Student: The target is a DUF306 domain-containing protein from Flavobacteriaceae. Where does our 63-residue minibinder sit on it?

Target sequence: MKKILMLFIAVSLAYSCKSSKAANSVAVTNGNAIEKKLQQTWILENLNGKVITDKDFSNSPKLEMTSSGFSGSTGCNGIKGSLVSDGAGKLKFPNLTSETKKCDSKKEGEFMQLLRTTSGYSIENNKLYLSNQFGLTMSFKKG

Starting binder: PTFDEEFDALYEEVHRMFEDESERYIRETGEEEPSLKRYMYFSSKYLKLFLREADKLERRWAQ

The two are predicted to dock like this:
């Protein structure tokens, strides 16, 4: 019997075809889909499972999130982009852009690469955790 | 294709490699699901591969 298969197919089709159009129209307001507790300054503590040090970045990378997008720094280059979220754990940074100054930062590339892959978040104990399809990628403290 | 399209294609290709190895492991060992330790080992391996290939991609686009 195909109950489980039917359930997966029906859920996927319903969400991708019809809900996304209606949600996109409402989500254009952005402020309603982006949690208020996400909307603050976050300072990188862990990158790819390792506590960052002054040897990795001359200044700690940071993100300042608002209802309309984010801005921030790699510790050298300024960055900015859009926020797309469902307010319930999904998060993406489309249109991510960065200054292109040449920097002696050993981890700037890895930070940017992982940031671009972000698909999820959680906030626990005033820390922000970002994730992708491989799992947890980085964590931030409240700034 | 744009940089974002190549980056996304690379990401999805490497994620598929991760899934394939995880599925092969399950078949060869008979486990219904890998342990958390084994899952984290595979995900770490393929994330490292992705980051290395993404760095090469970025260097190609910077030239």
């Amino acid at each position: 019997m195909k109950k489980i298969l039917m359930l997966f197919i029906a859920v996927s089709l319903a969400y991708s075809c019809k809900s996304s159009k209606a949600a996109n129209s409402v989500a254009v307001t952005n402020g309603n889909a982006i949690e208020k507790k996400l909307q603050q300054t976050w300072i990188l503590e862990n990158l790819n499972g390792k506590v960052i040090t002054d040897k990795d970045f001359s200044n700690s990378p940071k993100l300042e999130m608002t209802s309309s997008g984010f801005s921030g720094s790699t510790g050298c280059n300024g960055i900015k982009g859009s926020l797309v979220s469902d307010g319930a754990g999904k998060l993406k940074f489309p249109n991510l852009t960065s200054e292109t100054k040449k920097c002696d930062s050993k981890k700037e590339g890895e930070f940017m690469q992982l940031l671009r892959t972000t698909s999820g978040y959680s906030i626990e104990n005033n820390k922000l955790y970002l994730s992708n399809q491989f799992g947890l990628t980085m964590s931030f403290k409240k700034g | 294709p744009t940089f974002d399209e190549e980056f996304d294609a690379l990401y999805e290709e490497v994620h598929r490699m991760f899934e394939d190895e995880s599925e092969r492991y399950i078949r060869e060992t008979g486990e219904e699901e890998p342990s958390l330790k084994r899952y984290m080992y595979f995900s770490s391996k393929y994330l490292k591969l992705f980051l290395r290939e993404a760095d090469k991609l970025e260097r190609r686009w910077a030239q």

Tutor: Its two helices cover a target helix bearing Glu110, Gln113, Leu114, Arg116 and Thr117, and a loop bearing Gln133 and Phe134. All structures and binding effects here are computed predictions, not laboratory measurements.

Student: With the starting design as the current lead, is L51F predicted to be the better binder?

Tutor: No, it is predicted to be far worse. The binder's Leu51, in helix 2, rests against the target's Glu110, Gln113 and Leu114, and the variant cannot be placed reliably. A bulkier, rigid ring may fit poorly in this particular setting.

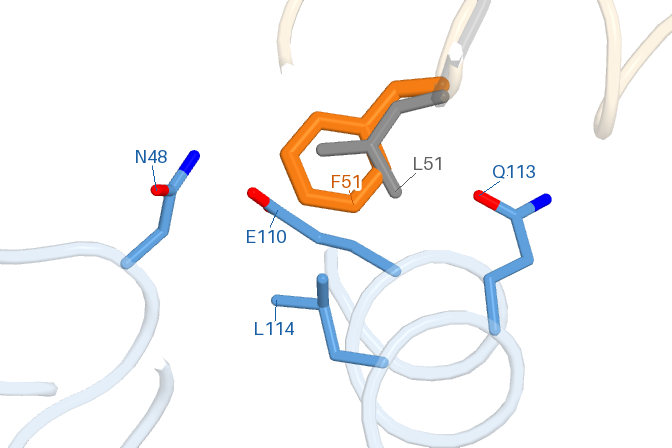
L51F laid onto the earlier pose, with the old side chain gray, the new one orange, and the target's Asn48, Glu110, Gln113 and Leu114 blue. These views use one predicted model apiece and draw its polar contacts as dashes; the discussion ignores those that don't recur across predictions.

Student: Would E58N make the design bind any differently?

Tutor: No, essentially no differently in the prediction. Glu58, in binder helix 2, lies against the target's Gln113 and hydrogen-bonds to it. The shorter asparagine only grazes it and the pose shifts, so that bond seems dispensable here. The lead is unchanged.

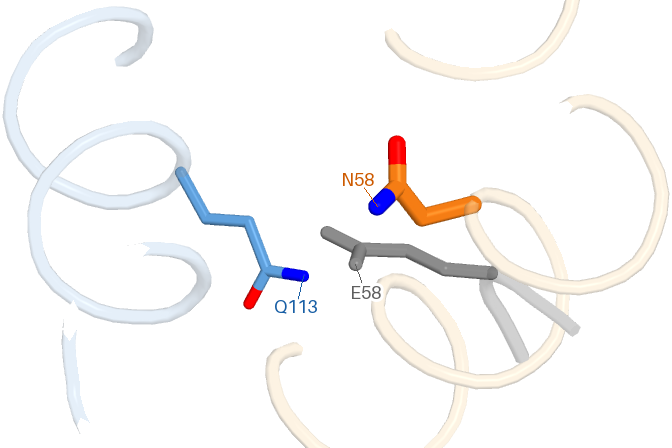
E58N beside the target's Gln113.

Student: Is the design with F7L and Y11L a weaker or stronger partner?

Tutor: Much weaker, the prediction suggests, with no dependable pose. In binder helix 1, Phe7 covers the target's Gln113, Arg116 and Thr117. The binder's Tyr11 touches target Thr117, Gln133 and Phe134 and hydrogen-bonds to the Gln133 backbone. Leucines offer less surface and no hydroxyl, though this pair doesn't tell us which loss matters.

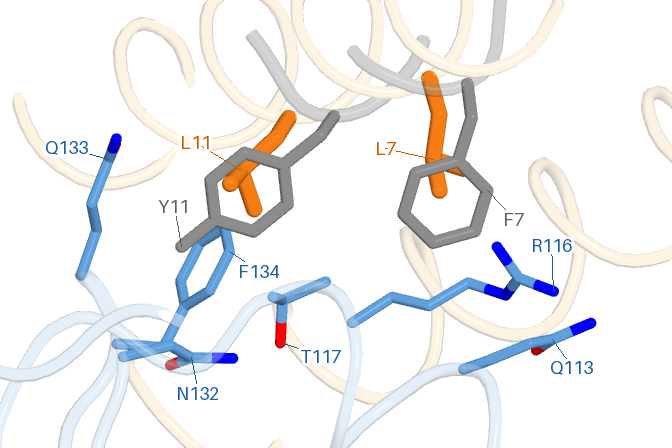
F7L and Y11L with the target's Gln113, Arg116, Thr117, Gln133 and Phe134.

Student: What's the effect of S43D with F50M?

Tutor: Strongly negative, as modelled. In binder helix 2, Ser43 meets the target's Phe134 and Phe50 meets its Thr117. The variant's placement is uncertain. A negative charge beside an aromatic ring could be costly, as could trading a broad ring for flexible methionine.

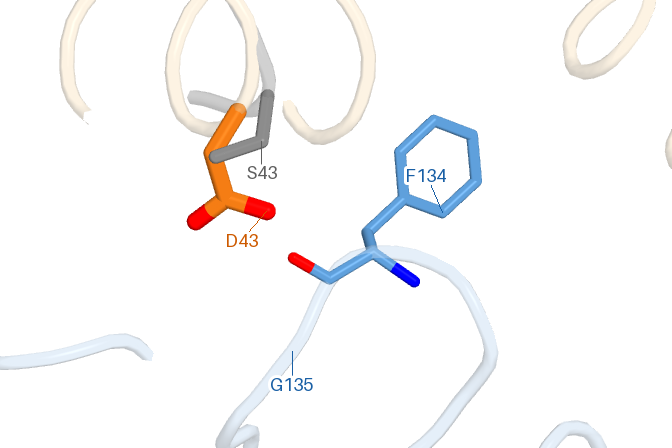
S43D laid onto the earlier pose, near the target's Phe134 and Gly135.

Student: Following Y46V, how does the binder compare with the current lead?

Tutor: It is expected to bind far worse. Tyr46, in binder helix 2, leans on the target's Phe134, and with valine no convincing pose emerges. Valine is probably too short to reach that ring, and its branching also suits helices less well.

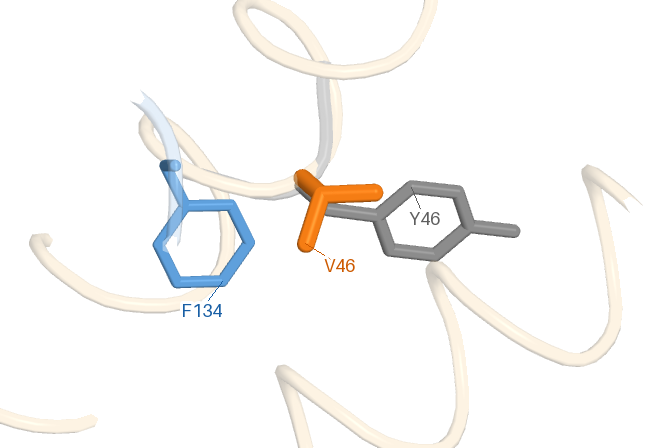
Y46V laid onto the earlier pose, beside the target's Phe134.

Student: Is Y11I with L51A predicted to be better?

Tutor: No, predicted far worse, again without a reliable pose. Isoleucine at binder position 11 lacks the ring and hydroxyl that engage the target loop, while alanine at 51 offers little to the target's Glu110, Gln113 and Leu114. Either or both could be responsible.

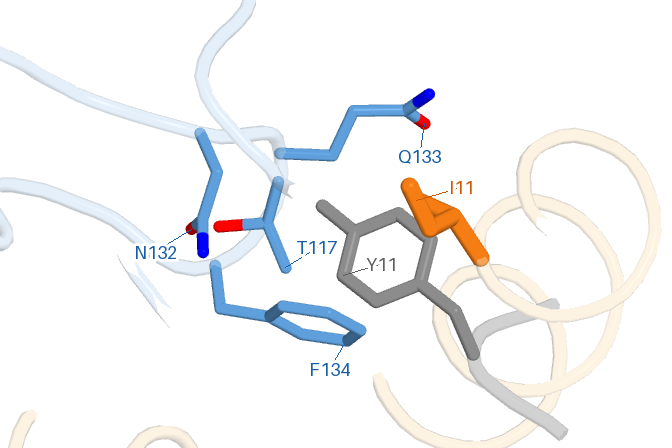
Y11I with the target's Thr117, Asn132, Gln133 and Phe134.

Student: Would H15F change how the design binds?

Tutor: Yes, it is predicted to bind more strongly, and it becomes the current lead. His15, in binder helix 1, touches the target's Gln133 and Phe134 and hydrogen-bonds to Gln133. Phenylalanine gives up the bond, keeps both neighbours and also reaches the target's Met6. The pose shifts, adding a hydrogen bond from binder Tyr11 to target Gln133 and a contact between binder Tyr39 and target Phe8. A more hydrophobic ring plausibly suits the surroundings of Phe134.

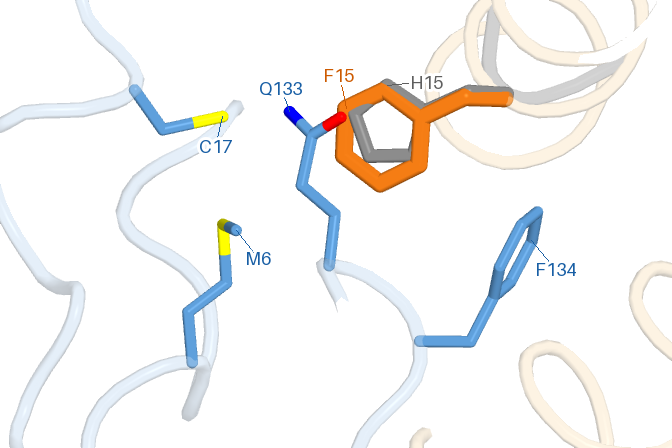
H15F, with the old binder laid onto the new pose, near the target's Met6, Cys17, Gln133 and Phe134.

Student: Does F7V make this lead a weaker or stronger partner?

Tutor: Much weaker, by the prediction. The binder's Phe7 spans the target's Gln113, Arg116 and Thr117, whereas valine just brushes the first two. The pose shifts, separating binder Leu47 from target Leu114 and binder Leu51 from target Gln113. The large ring seems to help seat both binder helices.

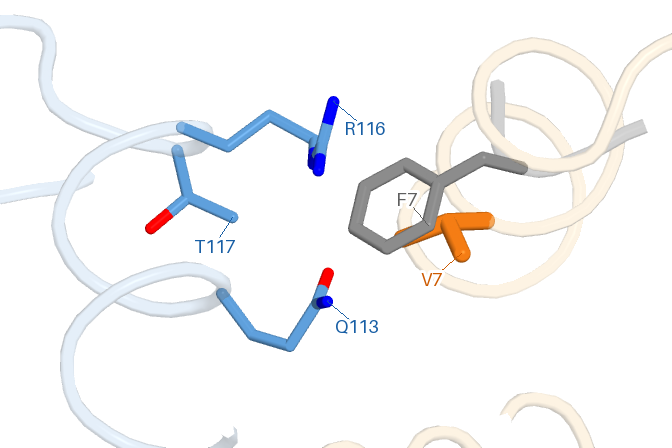
F7V with the target's Gln113, Arg116 and Thr117.

Student: What's the effect of A9E?

Tutor: Neutral, as computed, so it isn't kept. Neither residue at this spot in binder helix 1 touches the target consistently. The pose shifts and binder Tyr39 leaves target Phe8, which suggests that contact contributes little.

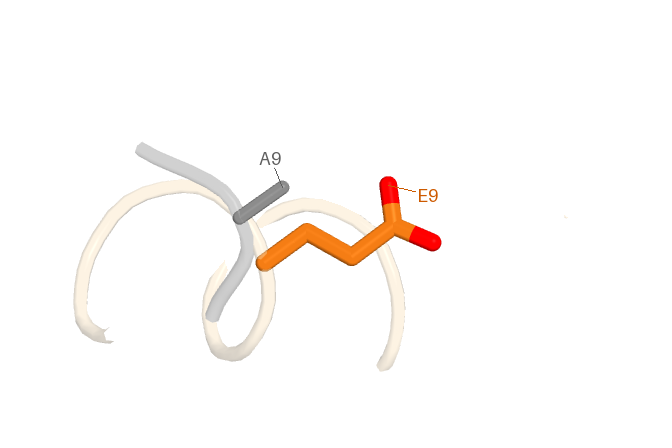
A9E, with no target residue near enough to draw.

Student: Following D55E, how does the binder compare?

Tutor: It is predicted to bind comparably, and the lead stands. There, Asp55 in binder helix 2 hydrogen-bonds to the target's Gln113. Glutamate has the same charge but is longer, and it hardly meets Gln113, apparently at little cost.

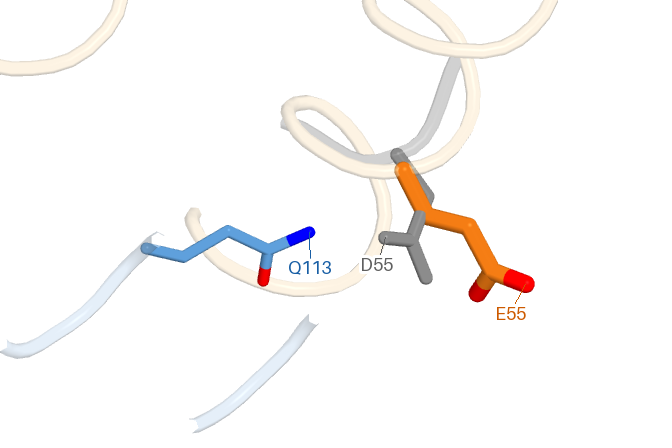
D55E beside the target's Gln113.

Student: Is the design with S43R and L51F predicted to be the better binder?

Tutor: Yes, predicted better, and both mutations join H15F in the current lead. Beforehand, the binder's Ser43 hydrogen-bonds to the backbone of target Phe134. Arginine, long and rich in hydrogen-bond donors, keeps that bond, lies against Phe134, and adds bonds to the target's Asn48 and Leu136 backbone. The binder's Phe51 meets target Glu110, Gln113 and Leu114, just as leucine does.

Elsewhere, binder Tyr11 gains contact with target Asn132, binder Tyr39 bonds to the Phe134 backbone, and binder Leu47 loses target Leu114. Arginine's new bonds are a tempting explanation, since L51F alone fares badly in the starting design. But Phe15 is now present too, and no design isolates S43R, so the credit stays with the pair.

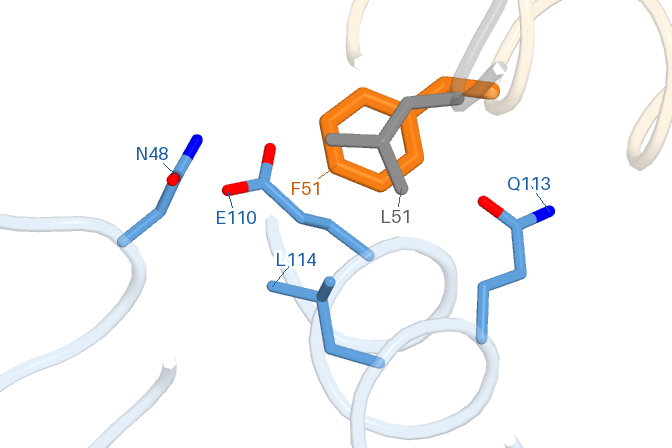
L51F with the target's Asn48, Glu110, Gln113 and Leu114.

Student: Would D20G make any difference to binding?

Tutor: Essentially none is predicted, and it isn't carried forward. Position 20 in binder helix 1 has no lasting target contact before or after. Glycine can loosen a helix, but no penalty shows here.

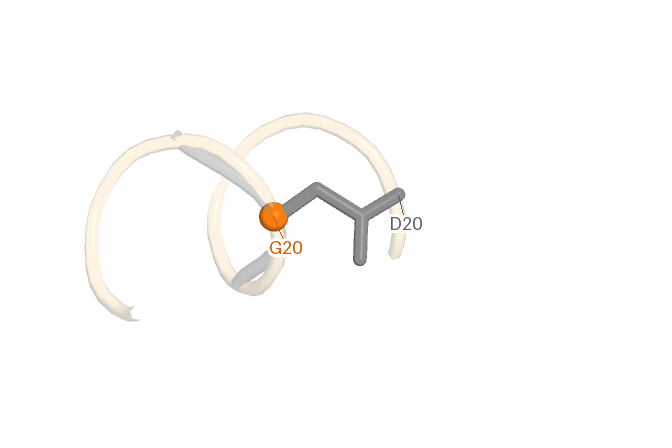
D20G, with no target residue within drawing range.

Student: Is the Y11H design a weaker or stronger partner?

Tutor: Weaker, it appears from the prediction. Histidine at binder position 11 still touches the target's Thr117, Asn132 and Phe134, but loses tyrosine's hydrogen bonds to the Gln133 side chain and backbone. The binder's Glu12 picks up a bond to Gln133, seemingly without compensating. The reach of tyrosine's hydroxyl probably matters.

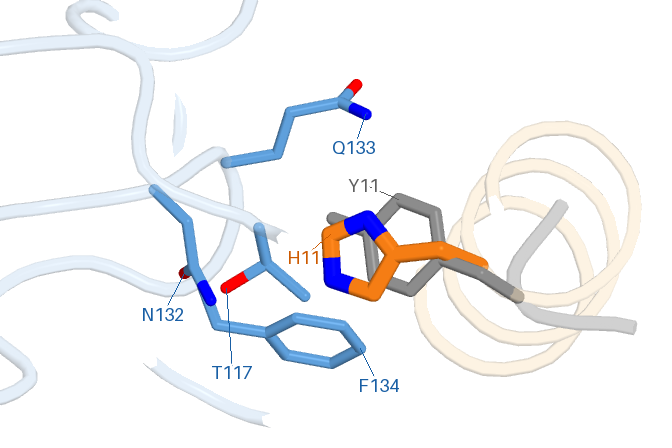
Y11H with the target's Thr117, Asn132, Gln133 and Phe134.

Student: What's the effect of F7E with F18M?

Tutor: Strongly negative in the prediction, with no trustworthy pose. Glutamate at binder position 7 might in principle pair with the target's Arg116, but it removes the ring covering that helix. Methionine replaces Phe18, in binder helix 1, an aromatic neighbour of the target's Phe134. The earlier F7V result makes position 7 a suspect, but both may contribute.

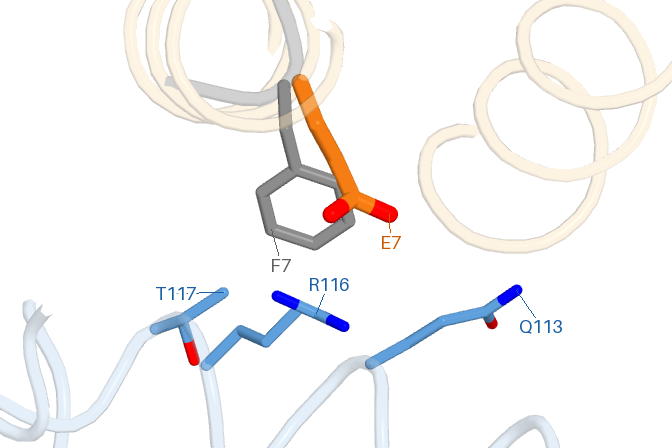
F7E laid onto the earlier pose, near the target's Gln113, Arg116 and Thr117.

Student: Following E23V, how does the binder compare with the current lead?

Tutor: Its modelled binding is comparable, so the lead keeps Glu23. Neither side chain at this position in binder helix 1 engages the target steadily, which may be why losing the charge matters little.

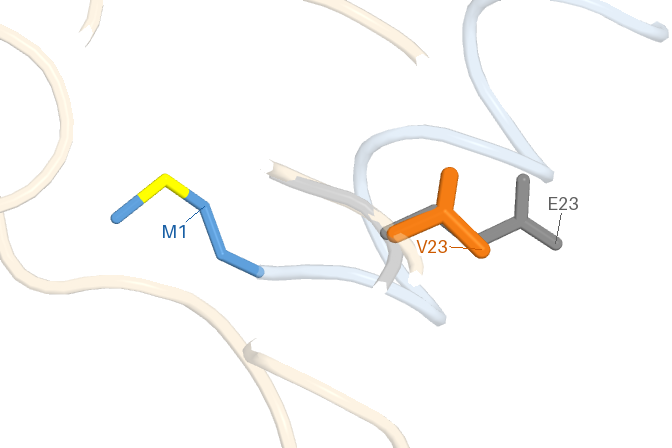
E23V with the target's Met1.

Student: Is F7V with S35R predicted to be better?

Tutor: No, predicted far worse. Valine at binder position 7 keeps only a glancing touch on the target's Arg116. The binder's Asp55 and Glu58 lose their hydrogen bonds to target Gln113, although binder Phe50 now touches it. Position 35, in a binder loop, makes no stable target contact either way, and F7V alone does similar damage in an earlier lead, so it is the likely cause.

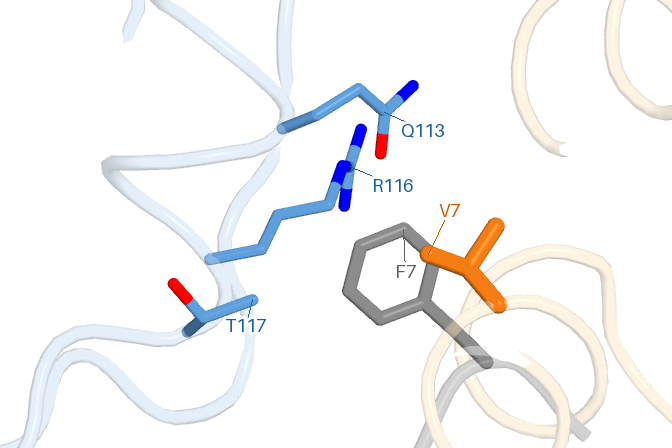
F7V beside the target's Gln113, Arg116 and Thr117.

Student: Which design comes out best overall?

Tutor: The one carrying H15F, S43R and L51F. It is predicted to bind far better than the start, with a confidently modelled interface.

Its sequence: PTFDEEFDALYEEVFRMFEDESERYIRETGEEEPSLKRYMYFRSKYLKLFFREADKLERRWAQ

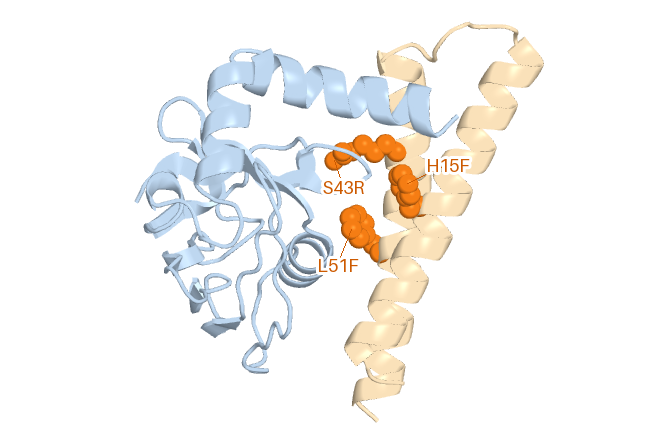
The final complex, with the target pale blue, the binder pale orange, and the H15F, S43R and L51F side chains as orange spheres.

Student: So what does this target want from a binder?

Tutor: The predictions favor a largely aromatic surround for the target's Phe134, formed by the binder's Tyr11, Phe15, Phe18, Tyr46 and Leu47. Phenylalanine does better than histidine at 15, and so does tyrosine at 11, where it also bonds to target Gln133.

Against the target helix, they favor a large ring at binder position 7, covering Gln113, Arg116 and Thr117. Nearby, binder Phe50 meets Thr117, while binder Phe3 touches Arg116 and binder Asp4 forms a salt bridge with it, though none of those is varied alone. With Phe15 present, they also favor the binder's Arg43 and Phe51 together, the first bonding to the target's Asn48 and backbone, the second resting on its helix.

They argue against shrinking the binder's Phe7, Tyr11 or Tyr46, against S43D combined with F50M, and against L51F alone in the starting design. Single mutations at binder positions 55 and 58, or away from the interface at 9, 20 and 23, leave predicted binding about the same.